# Designing a minibinder for an acyl-ACP thioesterase hotdog domain

Our target was an acyl-ACP thioesterase N-terminal hotdog domain-containing protein from Bacteroidota: MVCWKFIPVNFALMAHQFEHTITVLPEHLDNQNHVNNVIYLQFMQDIAIEHWNSVVPAAMEAEIVWVVKRHEVDYHAPALLGDELLVKTYTGALSTVAWDRHCEIIRLRDRKKIISSKSAWVCLDRKTGRPRRIDDAIKAVFD

We began with this 64-residue minibinder: EPLLTYEMIYLGDPPPDPDRPRVLLKIRDPDGDYEFLVPSLAEALRIVREFERRARRRRRRRRR

This is the structural model for those sequences.
Amino acid sequence: MVCWKFIPVNFALMAHQFEHTITVLPEHLDNQNHVNNVIYLQFMQDIAIEHWNSVVPAAMEAEIVWVVKRHEVDYHAPALLGDELLVKTYTGALSTVAWDRHCEIIRLRDRKKIISSKSAWVCLDRKTGRPRRIDDAIKAVFD
Amino acid sequence: EPLLTYEMIYLGDPPPDPDRPRVLLKIRDPDGDYEFLVPSLAEALRIVREFERRARRRRRRRRR
Repeated sequence: MVCWKFIPVNFALMAHQFEHTITVLPEHLDNQNHVNNVIYLQFMQDIAIEHWNSVVPAAMEAEIVWVVKRHEVDYHAPALLGDELLVKTYTGALSTVAWDRHCEIIRLRDRKKIISSKSAWVCLDRKTGRPRRIDDAIKAVFD
Repeated sequence: EPLLTYEMIYLGDPPPDPDRPRVLLKIRDPDGDYEFLVPSLAEALRIVREFERRARRRRRRRRR
């Protein structure tokens, strides 16, 4: 009575992943020679925007903009000068008003997990600055 | 096991007010759950850094 079926649900959520690498530079460090917490937020937000821009149609880009409402962050270990970091991201749960996005930051040398996170992004009308619904066209961008 | 888990919520209707951003910061570690209402992201991150430093002391790494 082994249930094989409880595993496959996550496959669809991982179908469209985006990643890049970052080298830790001196300007990323705080006074303890660890990457500053604000820099991790910048890394997470930068890759999210890069991911969106890699697939968004030009007409849609002109109409909407994304802003972060919430970050949930698990901090596992510090990153240090010269570390090569793999930053990975993919979208998660979707509602009419917010789209979750997952991010992982992993040091390549030893595959140490540095950050894992889930953020909530809200869609705004670029012209008015007001929140708008995440309609079917928007939902389909990462299909 | 993470050293520290935290959540930052930008309060108010999006987009956040750049002149008066308010952040609800929630931190969870082995000693308990903490909440802070702070006037800025900079203040929220300062608090996170303090908890991170304390968490690293608690785990105490071996000297080499």

Picture the site as a strand edge, target V68 to Y75, flanked by loops and a helix bearing N37, V38 and L41. The binder's first strand paired with that edge, while its helix lay against the target's helix and H34 loop.

Every structure and outcome here was computed rather than measured. Each candidate was built from, and compared with, the best design so far: the template.

## Candidate 1

The predicted verdict on E1Q, L3R and L45H was a large setback. No reliable pose emerged. Binder L3 had rested on target Y75 and H76, and binder L45 on target N37, V38 and L41. Polar replacements may have spoiled that packing.

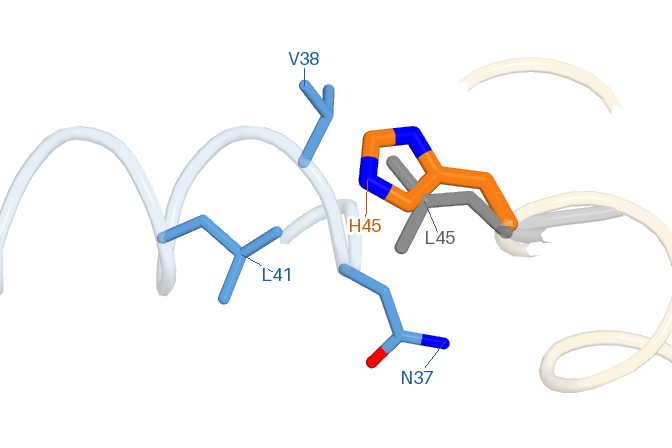
L45H overlaid on the template's pose, with the old side chain gray, the new orange, and target N37, V38 and L41 blue. Each close-up shows one of several predicted models, with close polar atoms joined by dashes; the description keeps to bonds found in a majority of the models.

## Candidate 2

Taken together, L3Q, Y10M and P15I appeared to strongly disfavor predicted binding. The binder could not be placed with confidence. Its L3, Y10 and P15 had covered target Y75/H76, V68/K69 and L124 respectively, so both ends of the paired strand may have lost support.

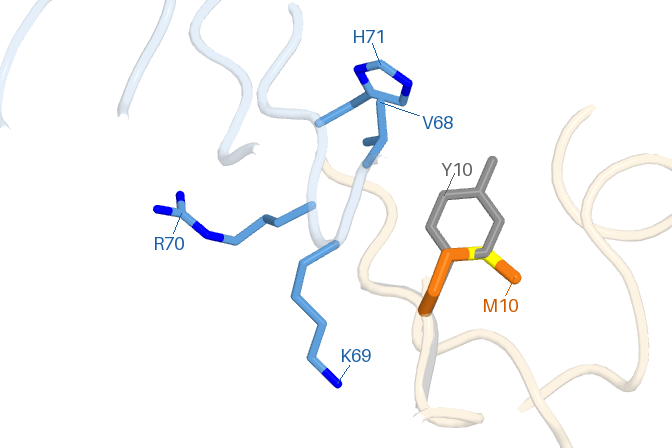
Y10M overlaid on the template's pose, beside target V68 to H71.

## Candidate 3

Next came E1S, E7K and R53Q, and the binder was predicted to be far looser than the template. Only binder E7 had made substantial contact, with target R70 and E72. Lysine reversed its charge, but without a trustworthy pose the cause remained unclear.

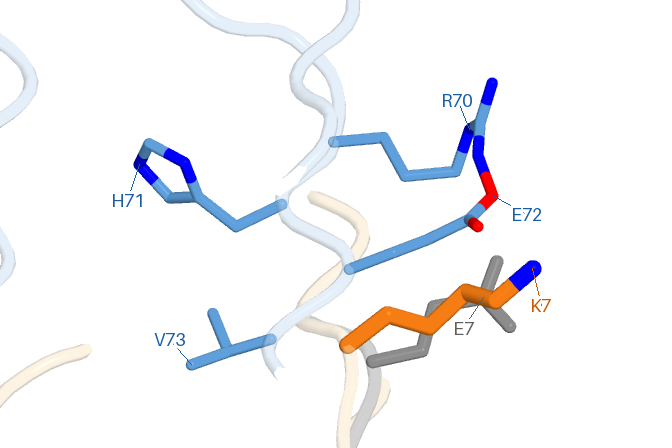
E7K overlaid on the template's pose, near target R70 and E72.

## Candidate 4

Under T5S and L41E, the modelled interaction was strongly favored, and this became the template. Serine kept the hydrogen bond to target D74. Binder E41 packed against target L41, which the leucine had only grazed, and binder Y10 gained contact with target H71. Neither mutation could be credited alone.

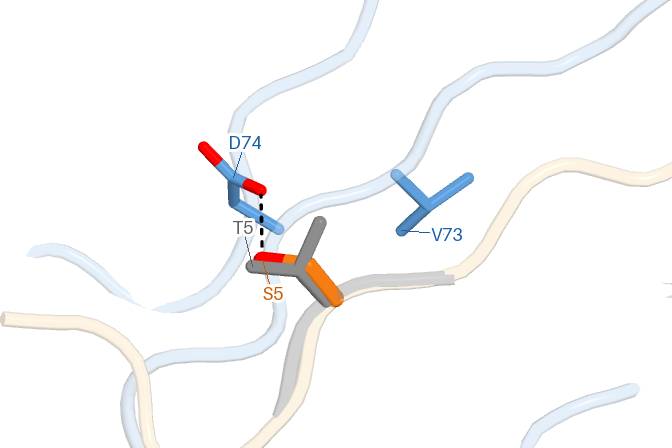
T5S beside target V73 and D74.

## Candidate 5

For E1M, P2G and S5T, the prediction was a large setback. No dependable pose remained. Binder P2 had sat against target D74 and H76, and flexible glycine may have loosened that end. Threonine had previously bonded to target D74 just as serine did.

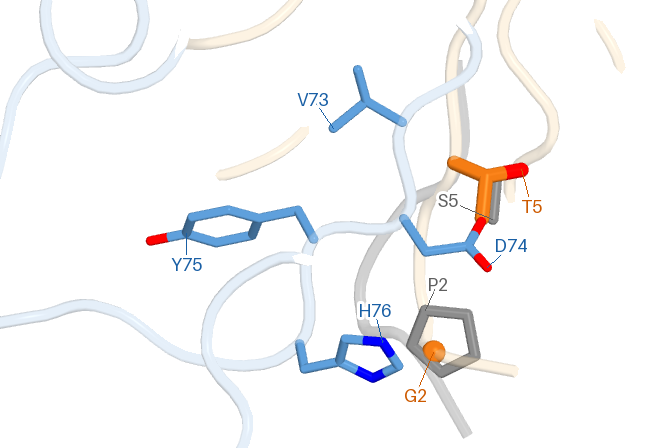
P2G and S5T overlaid on the template's pose, along target V73 to H76.

## Candidate 6

As a group, E7R, P14D and R63A appeared to disfavor computed binding. Binder position 7 traded a salt bridge with target R70 for one with E72. Binder positions 14 and 63 had no lasting contact before or after. Elsewhere, binder L45 reached target N37, but binder Y10 lost a hydrogen bond to target K69, a possible cost.

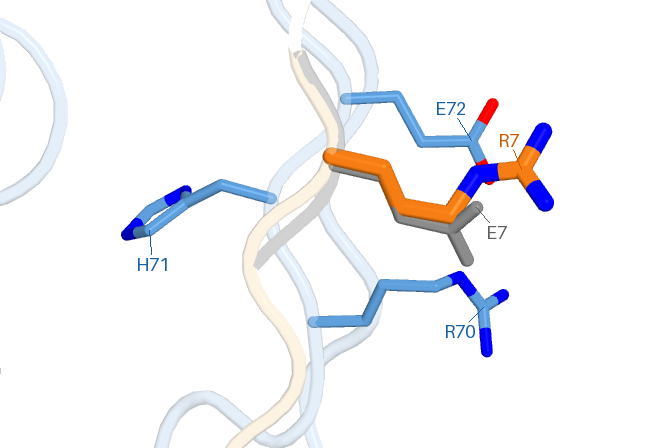
E7R beside target R70, H71 and E72.

## Candidate 7

With I9W and R56T under evaluation, the binder was predicted to be about as tight as the template, which stayed. Tryptophan lay against target R70 as isoleucine had, while threonine gave up arginine's hydrogen bond and packing with target H34. The effects were perhaps small, or cancelled.

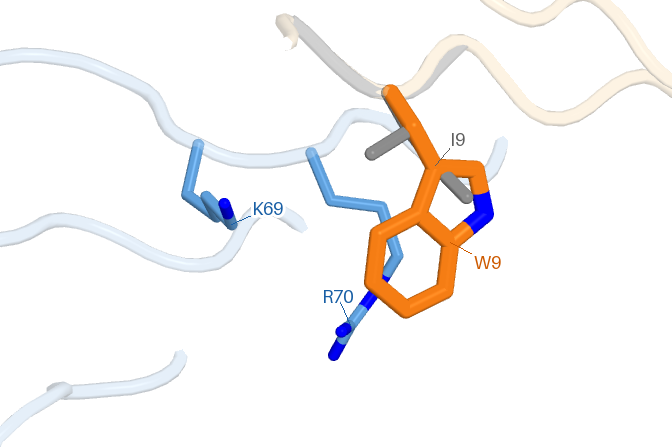
I9W beside target K69 and R70.

## Candidate 8

Under E7R, I9D and R53E, the predicted interaction was favored, and all three were carried forward. Binder E53 hydrogen-bonded to target Q32, which arginine had hardly reached. Binder R7 sat near the like-charged target R70, but binder D9 also contacted R70, and its negative charge may have compensated.

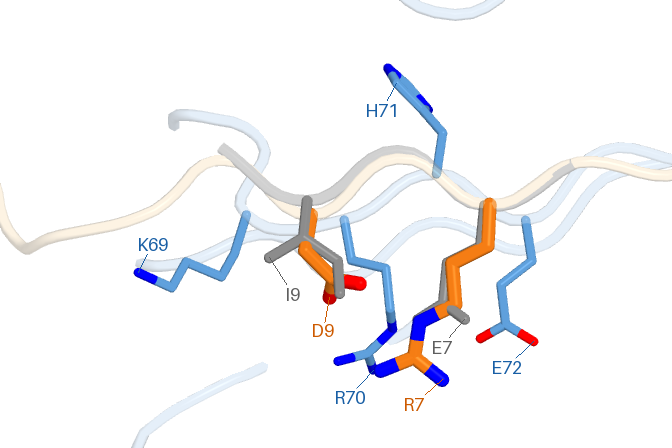
E7R and I9D along target K69 to E72.

## Candidate 9

L4G, D9K and R49A amounted to a large predicted setback. The pose became uncertain. Glycine, a poor strand former, removed the side chain resting on target Y75; lysine put positive charge where the binder had met target R70; and alanine removed the salt bridge to target D30. Any could have contributed.

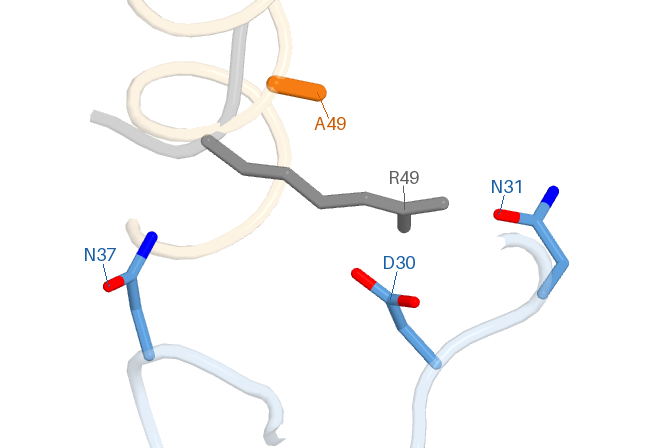
R49A overlaid on the template's pose, near target D30, N31 and N37.

## Candidate 10

Taken as a pair, L3M and R63A appeared neutral for predicted binding, and neither was kept. Methionine reproduced leucine's backbone bond to target Y75 and its packing against Y75 and H76. Binder position 63 stayed out of the interface.

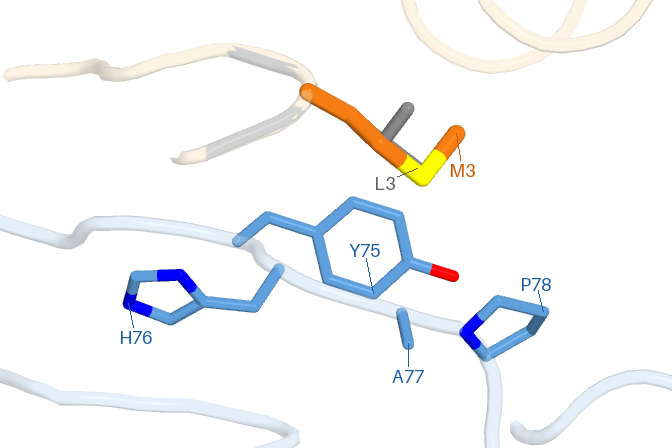
L3M beside target Y75 to P78.

## Candidate 11

Then it was D13P, P14D and R49E, giving a binder expected to be about as tight as the template, which stayed. Contact with target L124 and some hydrogen bonds to K69 disappeared, and the salt bridge to target D30 became a meeting of like charges. The contacts did not explain this tolerance.

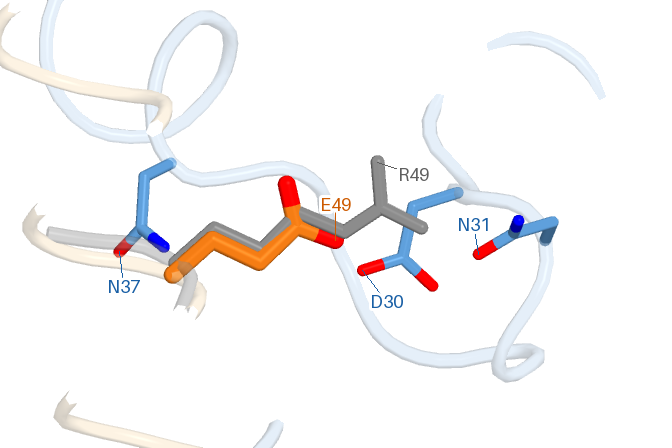
R49E near target D30, N31 and N37.

## Candidate 12

Under D9I, Y10F and E53R, the computed interaction was disfavored. Phenylalanine retained tyrosine's contacts with target V68, K69 and H71. The likelier costs were losing the hydrogen bond to target Q32 and removing negative charge beside target R70.

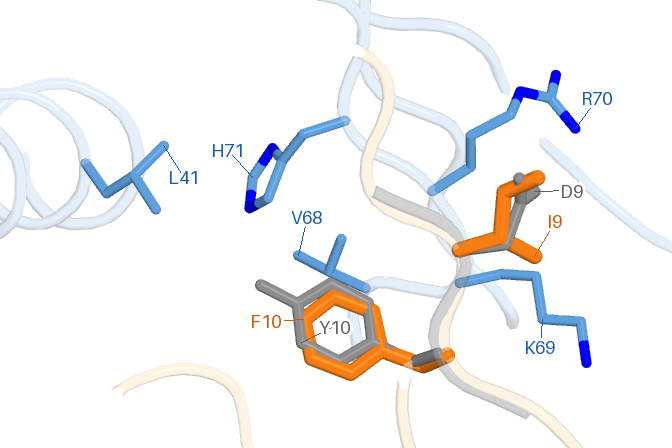
Y10F and D9I near target L41 and V68 to H71.

## Candidate 13

The prediction for L4K, E41F and E53L was a large setback. The pose shifted, and the mutated positions lost their packing on target Y75, L41 and Q32 respectively. Binder P2 left target D74 and H76, and binder L3 lost its backbone bond to target Y75, suggesting a fraying strand end.

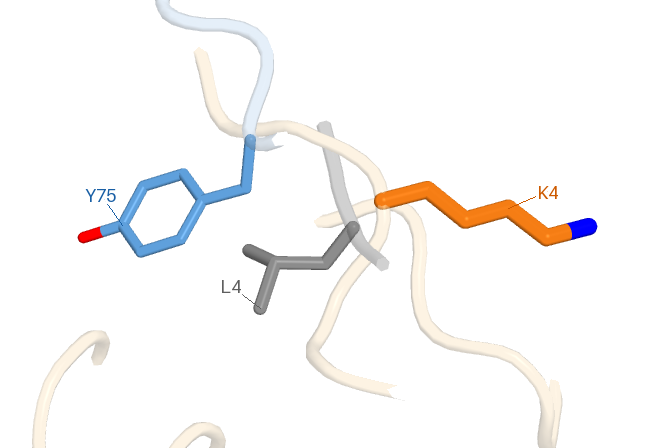
L4K beside target Y75.

## Candidate 14

Together, L3M, R49E and E52A appeared to favor predicted binding, giving a new template. Binder M3 extended to target A77 and P78. Alanine surrendered hydrogen bonds to target N37 and Y75, but binder E49 and R56 took over those partners, with R56 also salt-bridging target D30. Binder E53 lost its hydrogen bond to target Q32.

Recall that L3M and R49E had each appeared in neutral candidates. Perhaps shrinking binder position 52 let its neighbors rearrange, though no candidate isolated it.

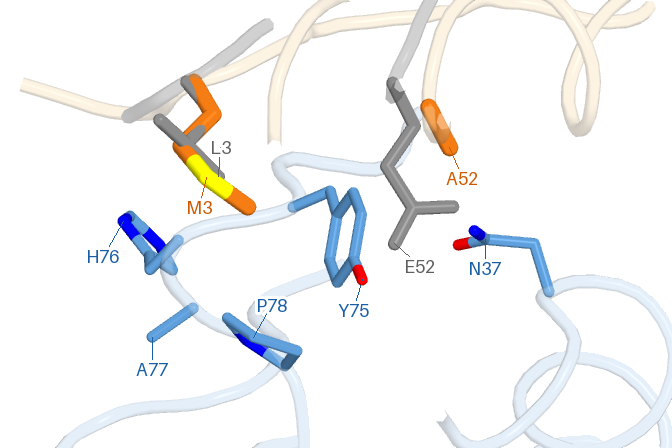
L3M and E52A near target N37 and Y75 to P78.

## Candidate 15

When P2W and M3W were evaluated, the binder was predicted to be looser than the template. Binder W3 kept methionine's contacts and added a hydrogen bond to the backbone of target H76, but binder W2 lost contact with target D74. Proline's compact, rigid ring may have fitted better.

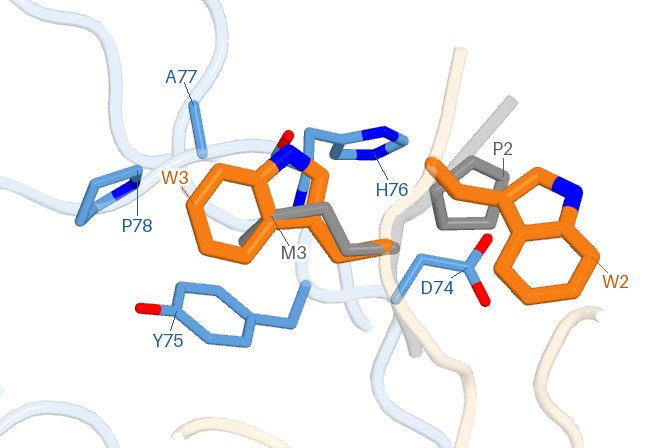
M3W and P2W along target D74 to P78.

## Candidate 16

Under M3L and P14D, the modelled interaction was essentially unaffected, and the template stayed. Leucine fell short of target A77 and P78, and aspartate left target L124, suggesting that those contacts were dispensable.

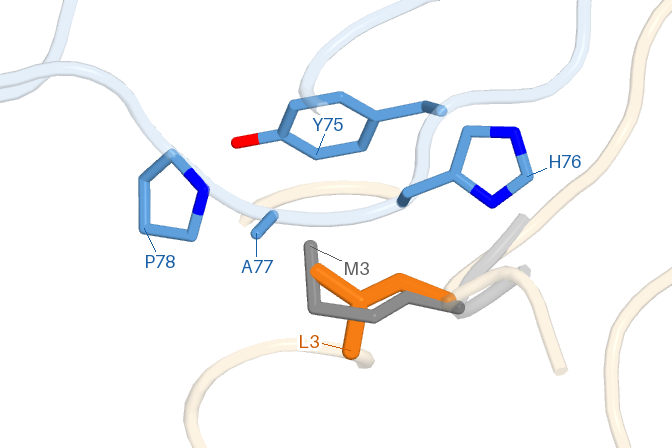
M3L beside target Y75 to P78.

## What the target wanted

The best design was candidate 14, predicted to bind far better than the start and carrying L3M, T5S, E7R, I9D, L41E, R49E, E52A and R53E: EPMLSYRMDYLGDPPPDPDRPRVLLKIRDPDGDYEFLVPSEAEALRIVEEFAERARRRRRRRRR

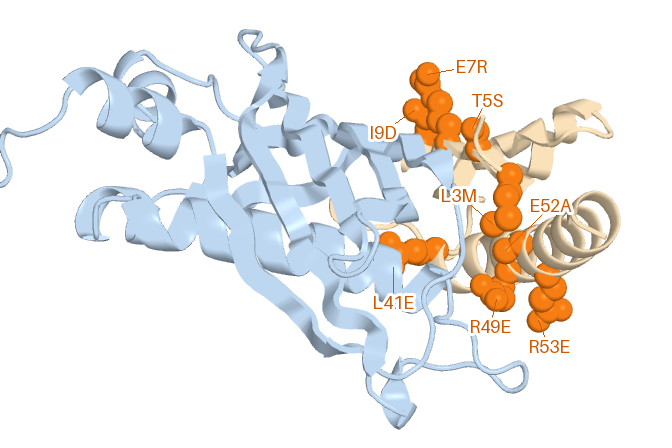
The final complex, with the target pale blue, the binder pale orange, and side chains differing from the start as orange spheres.

So what should we take away? The predictions favored a strand whose positions 3, 4, 6, 8 and 10 paired by backbone with target Y75, V73, H71 and K69. Along it, they favored proline at 2, leucine or methionine at 3, leucine at 4 and an aromatic ring at 10. A small hydroxyl side chain at binder position 5 suited target D74, and arginine at 7 fared well in a combination that placed aspartate at 9, beside target R70.

On the binder's helix, the favored arrangement set E41 and L45 against the target's helix, with glutamates at 49 and 53 facing target N37 and Q32, a small residue at 52, and arginine at 56 reaching target D30 and H34.

The predictions disfavored combinations that put glycine or charge at binder positions 2 to 4, tryptophans at both 2 and 3, or lysine opposite target R70. Because mutations always came in groups, these preferences remained inferences about each position.